# Substitutions in a minibinder against a bacterial ThiS family protein

The binder covers a stretch of β-sheet on a bacterial ThiS family protein, together with the neighbouring loops, the edge of a helix and the start of the C-terminal tail. The sheet exposes aromatic side chains, and the helix carries basic ones.

Target sequence: MPRITFTPHLRKHLRCDDQVVAGRTVREILDVLFAANPPLRGYLVDDQGRLRQHVAIFVGNTMIADRILQSDPVPDGGEVYIFQALSGG

Starting binder, a helical design of 68 residues: GLSEEEEEEVLEYIRQLQEALMRKNKKRRFMFDGEPLSPDEFVRQIREKYNLDEELNEELDMYRKIFQ

A model of the two together, with the target as the first chain:
């Protein structure tokens, strides 16, 4: 099962800890995460389900290519990293 | 811990790491004390200069892994 890692900012605001989640694509994983933690959806995707511009998702060391549907495959035992770009202070 | 000034300095370094990753620029060099460093060297120097808490160390480790 893929392992999901969030930046501390996301973990603190949403009580979403690093976790192992079933899914063969990024979208399948996101749907599991959103079902368990509905507020996370608004932080990561817009009303049309597209990844927000300031949000990054990496499968291993490769940024996902499909920001619209997040159809990118995730291998079994793969690492998924999710972060929001910091706004300037 | 970090002072408010140190925290702002560290956050600015984090913004630079994130920007490079968002732009897919994994070969970007990062200026630290006038020296252009690789991402790994840059993270290492931040850790040596500042007394970082566990959360910031984990965050820097995450970025370093992605740069590899």
């Amino acid at each position: 099962m893929p392992r999901i890692t969030f930046t501390p900012h996301l973990r603190k605001h949403l009580r979403c800890d690093d976790q192992v989640v079933a899914g063969r694509t990024v979208r399948e994983i996101l749907d599991v995460l959103f079902a368990a933690n509905p507020p996370l959806r608004g932080y990561l995707v817009d009303d049309q389900g597209r990844l927000r511009q300031h949000v990054a998702i990496f499968v291993g060391n490769t940024m996902i290519a499909d920001r619209i549907l997040q159809s990118d495959p995730v291998p079994d035992g793969g690492e998924v990293y999710i972060f929001q770009a910091l706004s300037g202070g | 811990g970090l002072s408010e000034e140190e925290e702002e300095e560290v956050l600015e370094y984090i913004r630079q790491l994130q920007e490079a990753l968002m732009r897919k620029n994994k070969k970007r060099r990062f200026m630290f004390d006038g020296e252009p460093l690789s991402p790994d060297e840059f993270v290492r120097q931040i850790r040596e200069k500042y007394n970082l808490d566990e959360e910031l160390n984990e965050e820097l480790d995450m970025y370093r892994k992605i740069f590899q």

All structures and outcomes here are computational, derived from modelling and interface scoring rather than measured by experiment. Each round applies substitutions to the reference, the best binder so far, and is compared with it.

1. Y63I replaces a tyrosine in binder helix 3 that rests against target Phe83. The variant scores below the reference and is set aside. Ile63 makes no lasting contact with the target, probably because its shorter, branched side chain cannot reach as far as the ring.

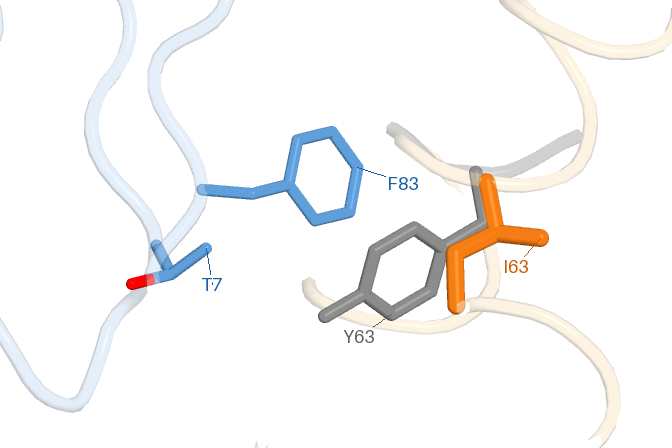
Y63I beside target Thr7 and Phe83, with the old side chain in gray, the new one in orange and target residues in blue. Throughout, dashed lines are the polar contacts of just the one model drawn; the discussion ignores those that don't recur across predictions.

2. R15L/Y63F alters Arg15 in binder helix 1, which lies against Leu86 and Gly88 of the target's tail, and Tyr63, the partner of target Phe83. The pair scores far below the reference. The binder cannot be placed reliably on the target, so contacts offer no explanation, and the loss cannot be divided between the substitutions.

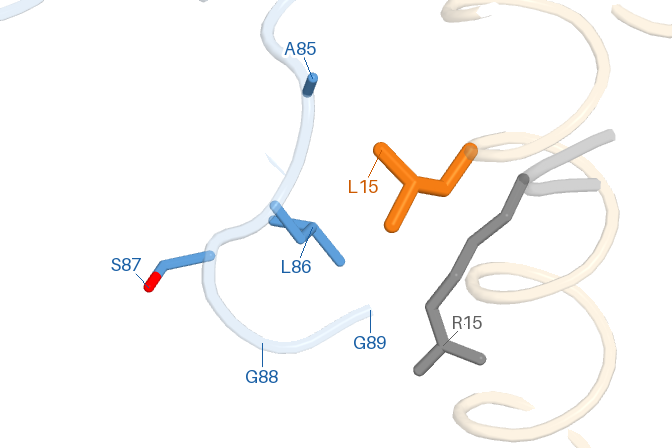
R15L beside the target's tail, from Ala85 to Gly89.

3. M62E/K65R changes binder helix 3, where Met62 lies across target Thr5, Thr7, Tyr81 and Phe83, and Lys65 only grazes target Asn61 and Tyr81. The result falls far below the reference. No dependable arrangement of the complex emerges. Burying a carboxylate against aromatic rings is a likelier cause than exchanging basic residues at the rim, although neither change is tested alone.

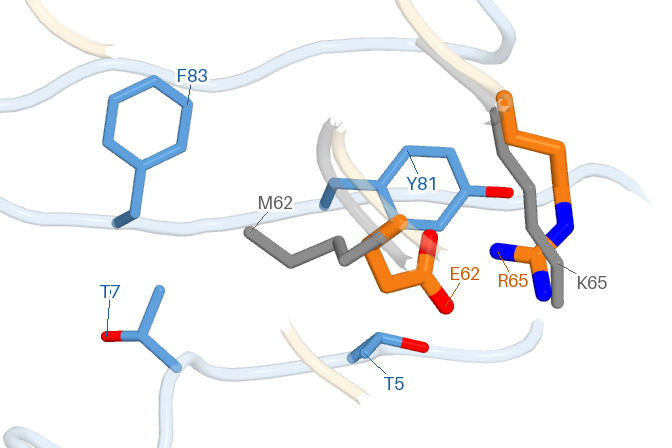
M62E/K65R, overlaid on the earlier design's pose, with target Thr5, Thr7, Tyr81 and Phe83.

4. M62F puts an aromatic ring in place of the same methionine, over target Thr5, Thr7, Tyr81 and Phe83. This design scores above the reference and replaces it. Phe62 keeps those partners and adds target Phe6, while binder Glu58 now meets target Pro8 and binder Tyr63 meets target Thr7. A broad, rigid ring probably fills this patch of sheet more completely than a flexible methionine.

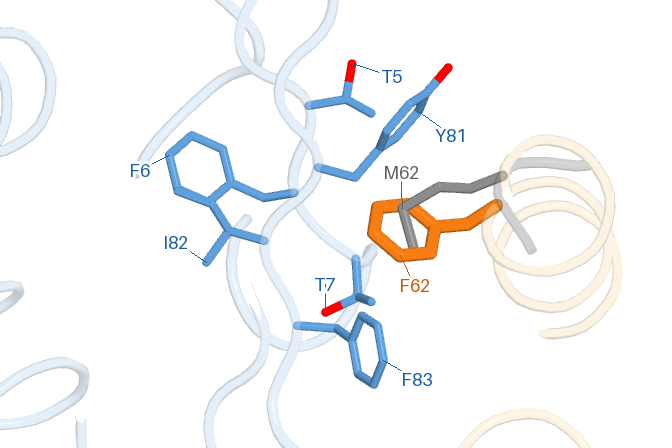
M62F among target Thr5, Phe6, Thr7, Tyr81, Ile82 and Phe83.

5. K24G/E55D removes a binder loop lysine that touches target Met63 and shortens a helix 3 glutamate that touches target Pro8. Together they score above the reference, and both are carried forward. Gly24 has no persistent contact, while Asp55 stays on Pro8 and gains a salt bridge to target Lys12. The new charge pair is a plausible cause, but the glycine may also help by freeing the loop.

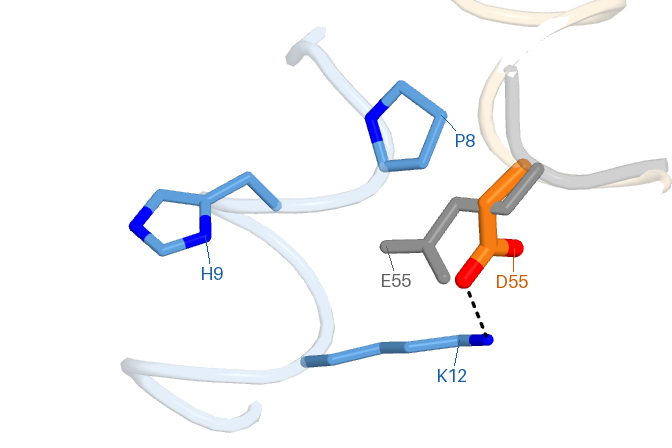
E55D with target Pro8, His9 and Lys12.

6. Q45R introduces a positive charge in binder helix 2, at a glutamine with no stable target contact. The score is about level with the reference, which is retained. Arg45 does not engage the target either, as expected for a position away from the interface.

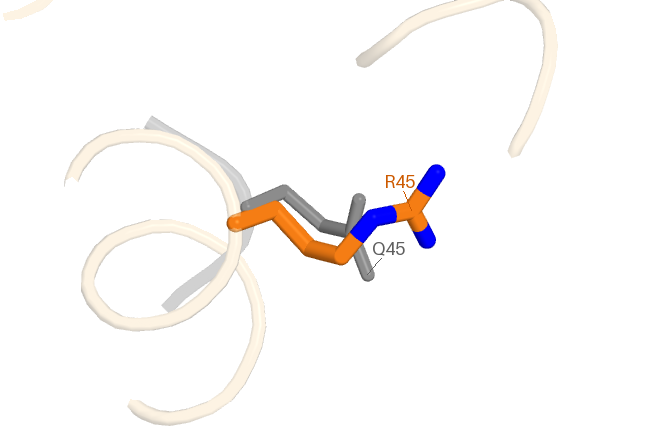
Q45R, with no target residue near enough to be drawn.

7. K27G strips the side chain from a binder loop lysine that has no regular partner on the target. The score hardly moves, and the substitution is not kept. Gly27 also lacks a partner, suggesting that this side chain matters little to the modelled interface.

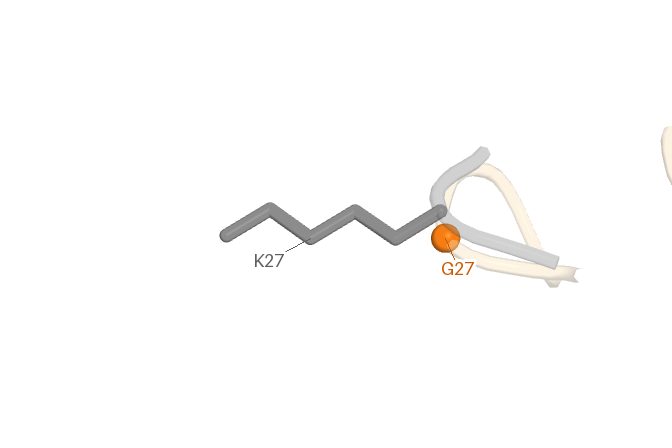
K27G, with no target residue within drawing range.

8. Q18Y replaces a glutamine in binder helix 1 that rests on target Phe83 and Ala85 and hydrogen-bonds to the backbone of target Gln84 and Leu86. The variant scores far below the reference. Its position on the target becomes uncertain. The glutamine amide can both donate and accept hydrogen bonds along an exposed backbone, and a tyrosine probably cannot reproduce that geometry.

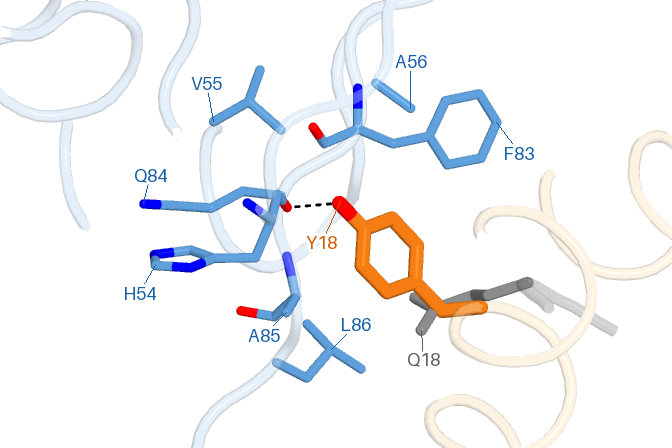
Q18Y with target His54 to Ala56 and Phe83 to Leu86.

9. F62T puts a small polar residue where the binder's ring covers target Thr5, Phe6, Thr7, Tyr81 and Phe83. The score drops far below that of the reference. Thr62 reaches only Tyr81. Binder Asp55 also switches its salt bridge from target Lys12 to Arg11, and binder Glu58 leaves target Pro8. Losing the ring appears to leave the patch unfilled and disturb the seating of helix 3.

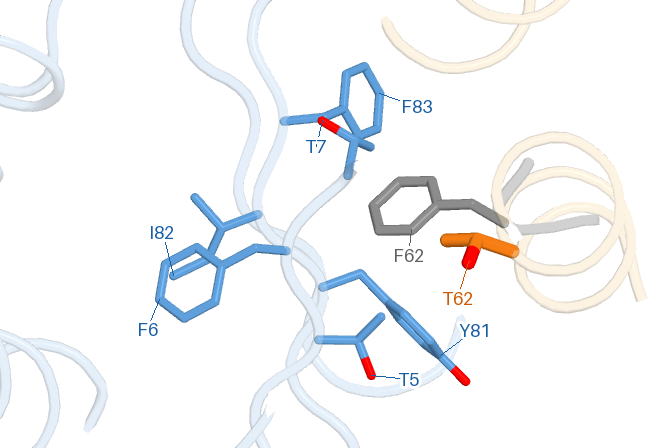
F62T with target Thr5 to Thr7 and Tyr81 to Phe83.

10. Y63F, now on its own, removes the hydroxyl from the binder tyrosine that contacts target Thr7 and Phe83. It scores below the reference. Phe63 retains both partners, binder Gln18 gains packing against target Leu86, and binder Glu58 is no longer near the like charge of target Asp18. These contacts do not explain the loss, although the comparison suggests that the hydroxyl contributes.

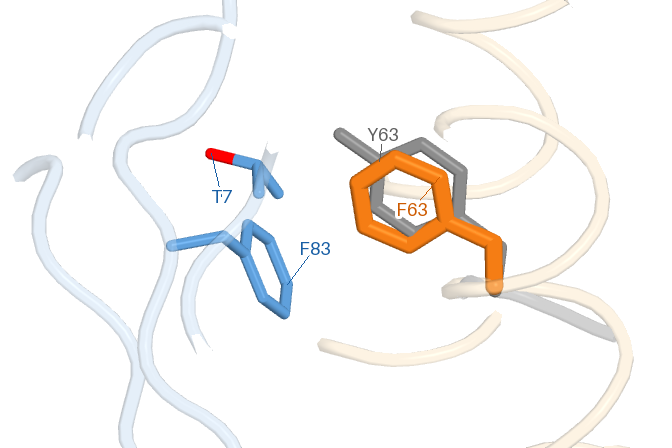
Y63F next to target Thr7 and Phe83.

11. F62Y/K65L adds a hydroxyl to the binder ring lying over target Thr5, Phe6, Thr7, Tyr81 and Phe83, and replaces a lysine that brushes Tyr81. The combination comes in below the reference. Tyr62 preserves the packing and adds hydrogen bonds to the backbone of target Thr5 and Ile82, while Leu65 remains marginal. Those bonds may not repay the cost of taking the hydroxyl out of water, but the leucine could also be responsible.

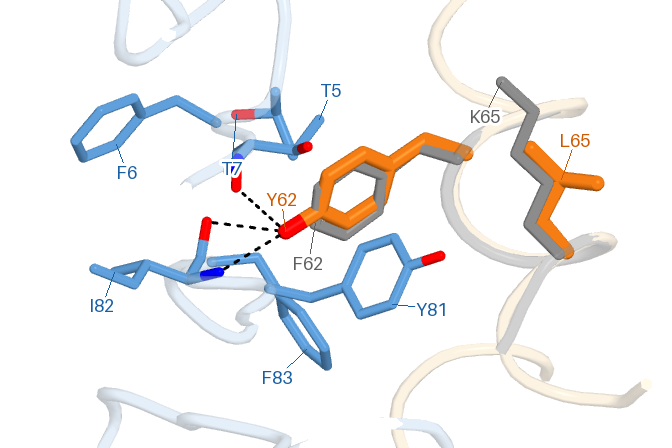
F62Y/K65L with target Thr5 to Thr7 and Tyr81 to Phe83.

12. R15S shortens the binder arginine, which in the current reference lies on target Leu86 and hydrogen-bonds to the backbone of target Ser87. The variant scores on a par with the reference and is not adopted. Ser15 only skims Leu86, and binder Met22 loses touch with target Ala85. The arginine's hold on the tail therefore seems dispensable.

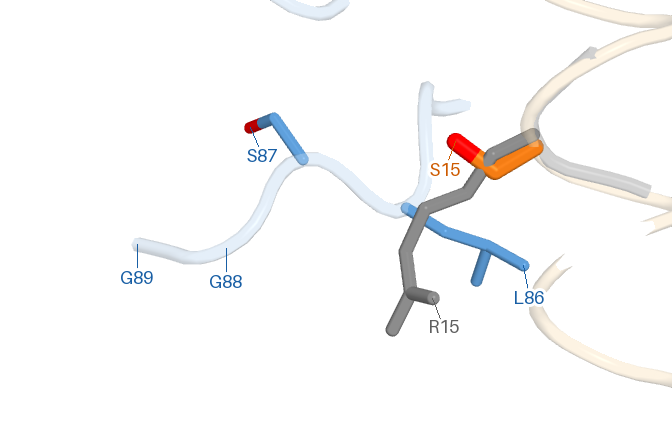
R15S beside target Leu86, Ser87, Gly88 and Gly89.

13. R15K/Y63F changes the same arginine, next to target Leu86 and Ser87, along with the tyrosine on target Thr7 and Phe83. This pair scores below the reference. Lys15 keeps Leu86 but lacks the backbone hydrogen bond, Phe63 keeps the tyrosine's partners, and binder Gln18 again gains packing against Leu86. Because Y63F alone also scores lower and R15S is neutral, the missing hydroxyl is the likelier cause.

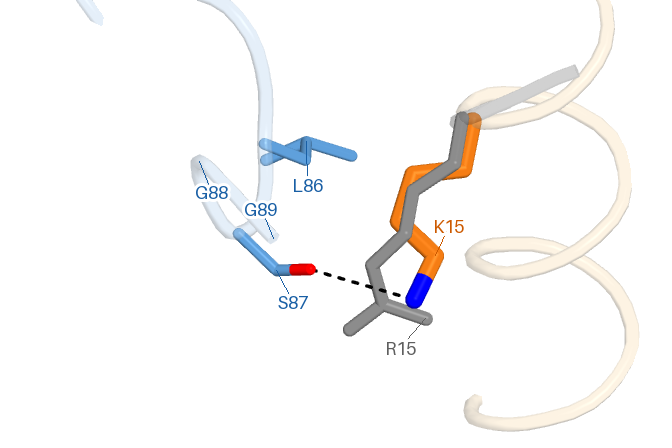
R15K beside target Leu86 to Gly89.

14. E58Q/I66L alters binder helix 3. Glu58 touches target Pro8 and forms a salt bridge with target Arg11, but sits near the like charge of target Asp18; Ile66 rests on target Phe58 and Tyr81. The score is essentially unchanged, and the reference stands. Gln58 hydrogen-bonds to Arg11, Leu66 adds target Phe83 to the isoleucine's partners, and binder Met22 loses target Ala85. Relief of repulsion may offset the lost salt bridge, though the two substitutions could also cancel each other.

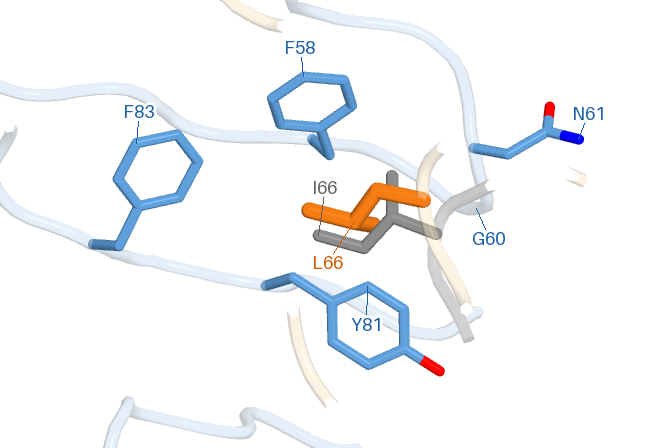
I66L with target Phe58, Gly60, Asn61, Tyr81 and Phe83.

15. E58M places a nonpolar chain at the binder glutamate that contacts target Pro8 and Arg11, close to target Asp18. The design ends up below the reference. Met58 makes only glancing contact with Pro8 and Arg11. Taken with round 14, this suggests that a polar partner for Arg11 matters more than escaping the charge of Asp18.

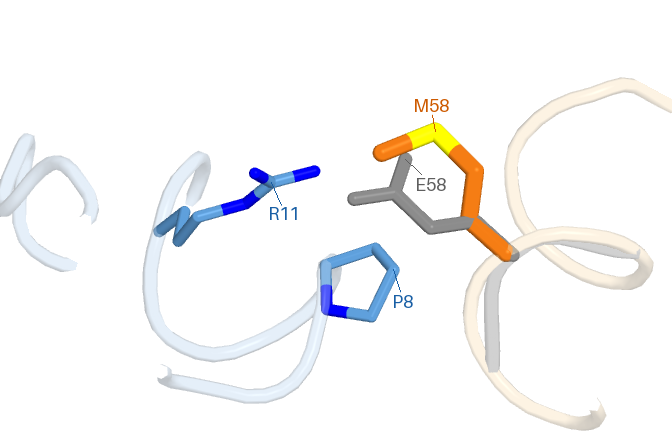
E58M with target Pro8 and Arg11.

16. F62L sets an aliphatic side chain in place of the binder ring spanning target Thr5, Phe6, Thr7, Tyr81 and Phe83. It scores far below the reference. Leu62 holds only Thr7 and Tyr81, although binder Ile66 gains contact with target Asn61. Hydrophobicity alone seems insufficient, since leucine lacks the reach to Thr5 and Phe83 that both methionine and phenylalanine provide.

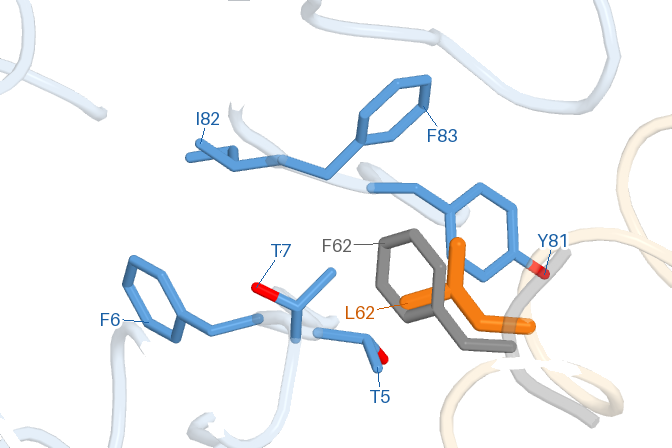
F62L with target Thr5 to Thr7 and Tyr81 to Phe83.

17. I66D exchanges the binder isoleucine on target Phe58 and Tyr81 for a short acidic residue. The score lands far below the reference. The complex has no reliable predicted geometry. Aspartate probably gives up nonpolar packing while bringing a charge against rings that cannot compensate for its lost hydration.

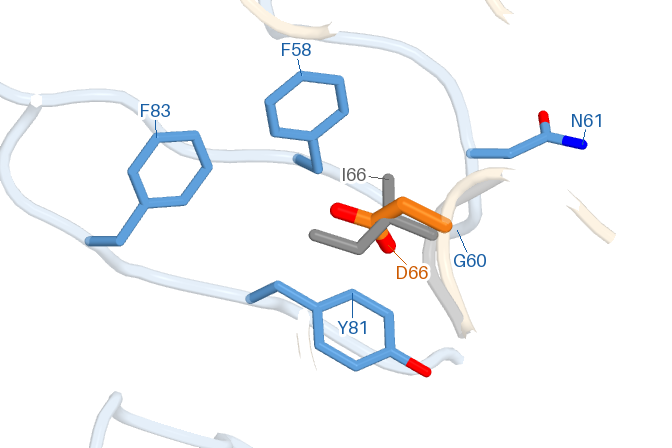
I66D, overlaid on the earlier design's pose, with target Phe58, Gly60, Asn61, Tyr81 and Phe83.

18. K26L replaces a binder loop lysine that hydrogen-bonds to the backbone of target Asn61. Scoring above the reference, the variant takes its place. Leu26 lies against Asn61 without the hydrogen bond, and binder Met22 loses contact with target Ala56. A compact nonpolar side chain may settle against this target loop at less cost than a flexible, charged one.

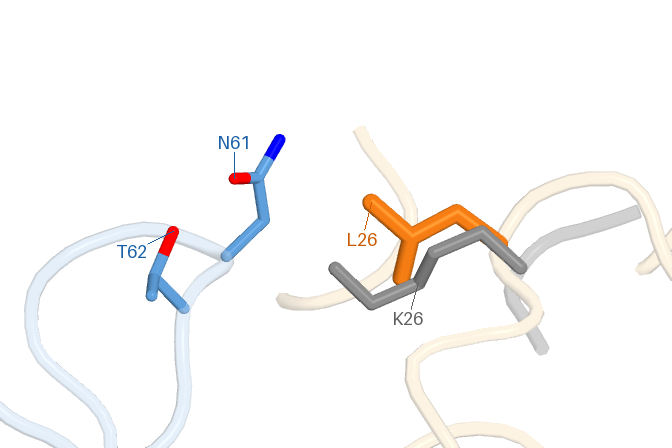
K26L beside target Asn61 and Thr62.

19. Q18V/E58D shortens two binder residues. Gln18 touches target Phe83 and Ala85 and bonds to the backbone of Gln84 and Leu86, while Glu58 contacts target Pro8 and Arg11 near Asp18. The pair scores far below the reference. No trustworthy placement of the binder results. Loss of the glutamine amide would agree with round 8, but a contribution from Asp58 cannot be excluded.

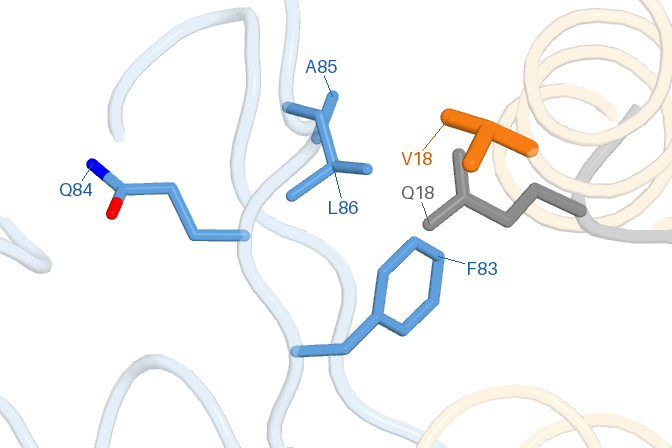
Q18V with target Phe83, Gln84, Ala85 and Leu86.

The best design overall is that of round 18. It carries K24G/K26L/E55D/M62F, scores far above the starting binder and has a confidently predicted interface.

Final sequence: GLSEEEEEEVLEYIRQLQEALMRGNLKRRFMFDGEPLSPDEFVRQIREKYNLDEDLNEELDFYRKIFQ

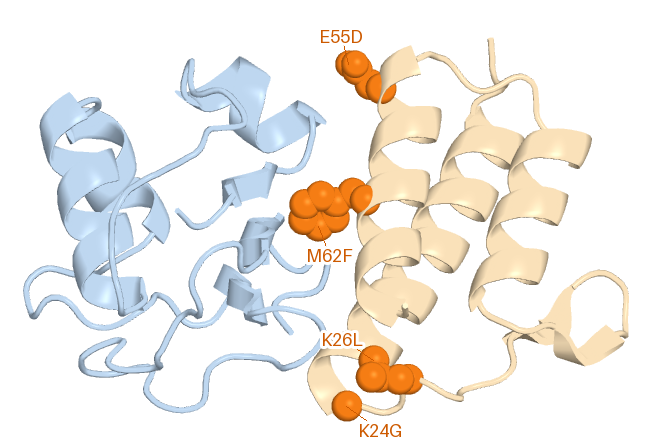
The final complex, with the target in pale blue, the binder in pale orange and the side chains that differ from the start as orange spheres.

Against this target, the predictions favor a binder that covers the aromatic sheet with well-fitted hydrophobic side chains. Phenylalanine is the best residue tried at binder position 62, spanning target Thr5 to Thr7, Tyr81 and Phe83. Beside it, position 63 favors tyrosine, and position 66 an aliphatic residue such as isoleucine against target Phe58 and Tyr81. In binder helix 1, Gln18 supplies hydrogen bonds to the backbone of the target's tail. Binder Ile14, Leu21 and Met22 add nonpolar contacts, though no round tests them.

At the rim, the predictions favor leucine at binder position 26 and a polar partner for target Arg11 at position 58. Binder Asp55, facing target Lys12, is favored in combination with Gly24. Binder positions 15, 27 and 45 tolerate the single substitutions tried. The changes to avoid are smaller side chains at 62, acidic residues over the sheet at 66 and probably 62, removal of the ring or hydroxyl at 63, a nonpolar residue at 58, and loss of the glutamine at 18.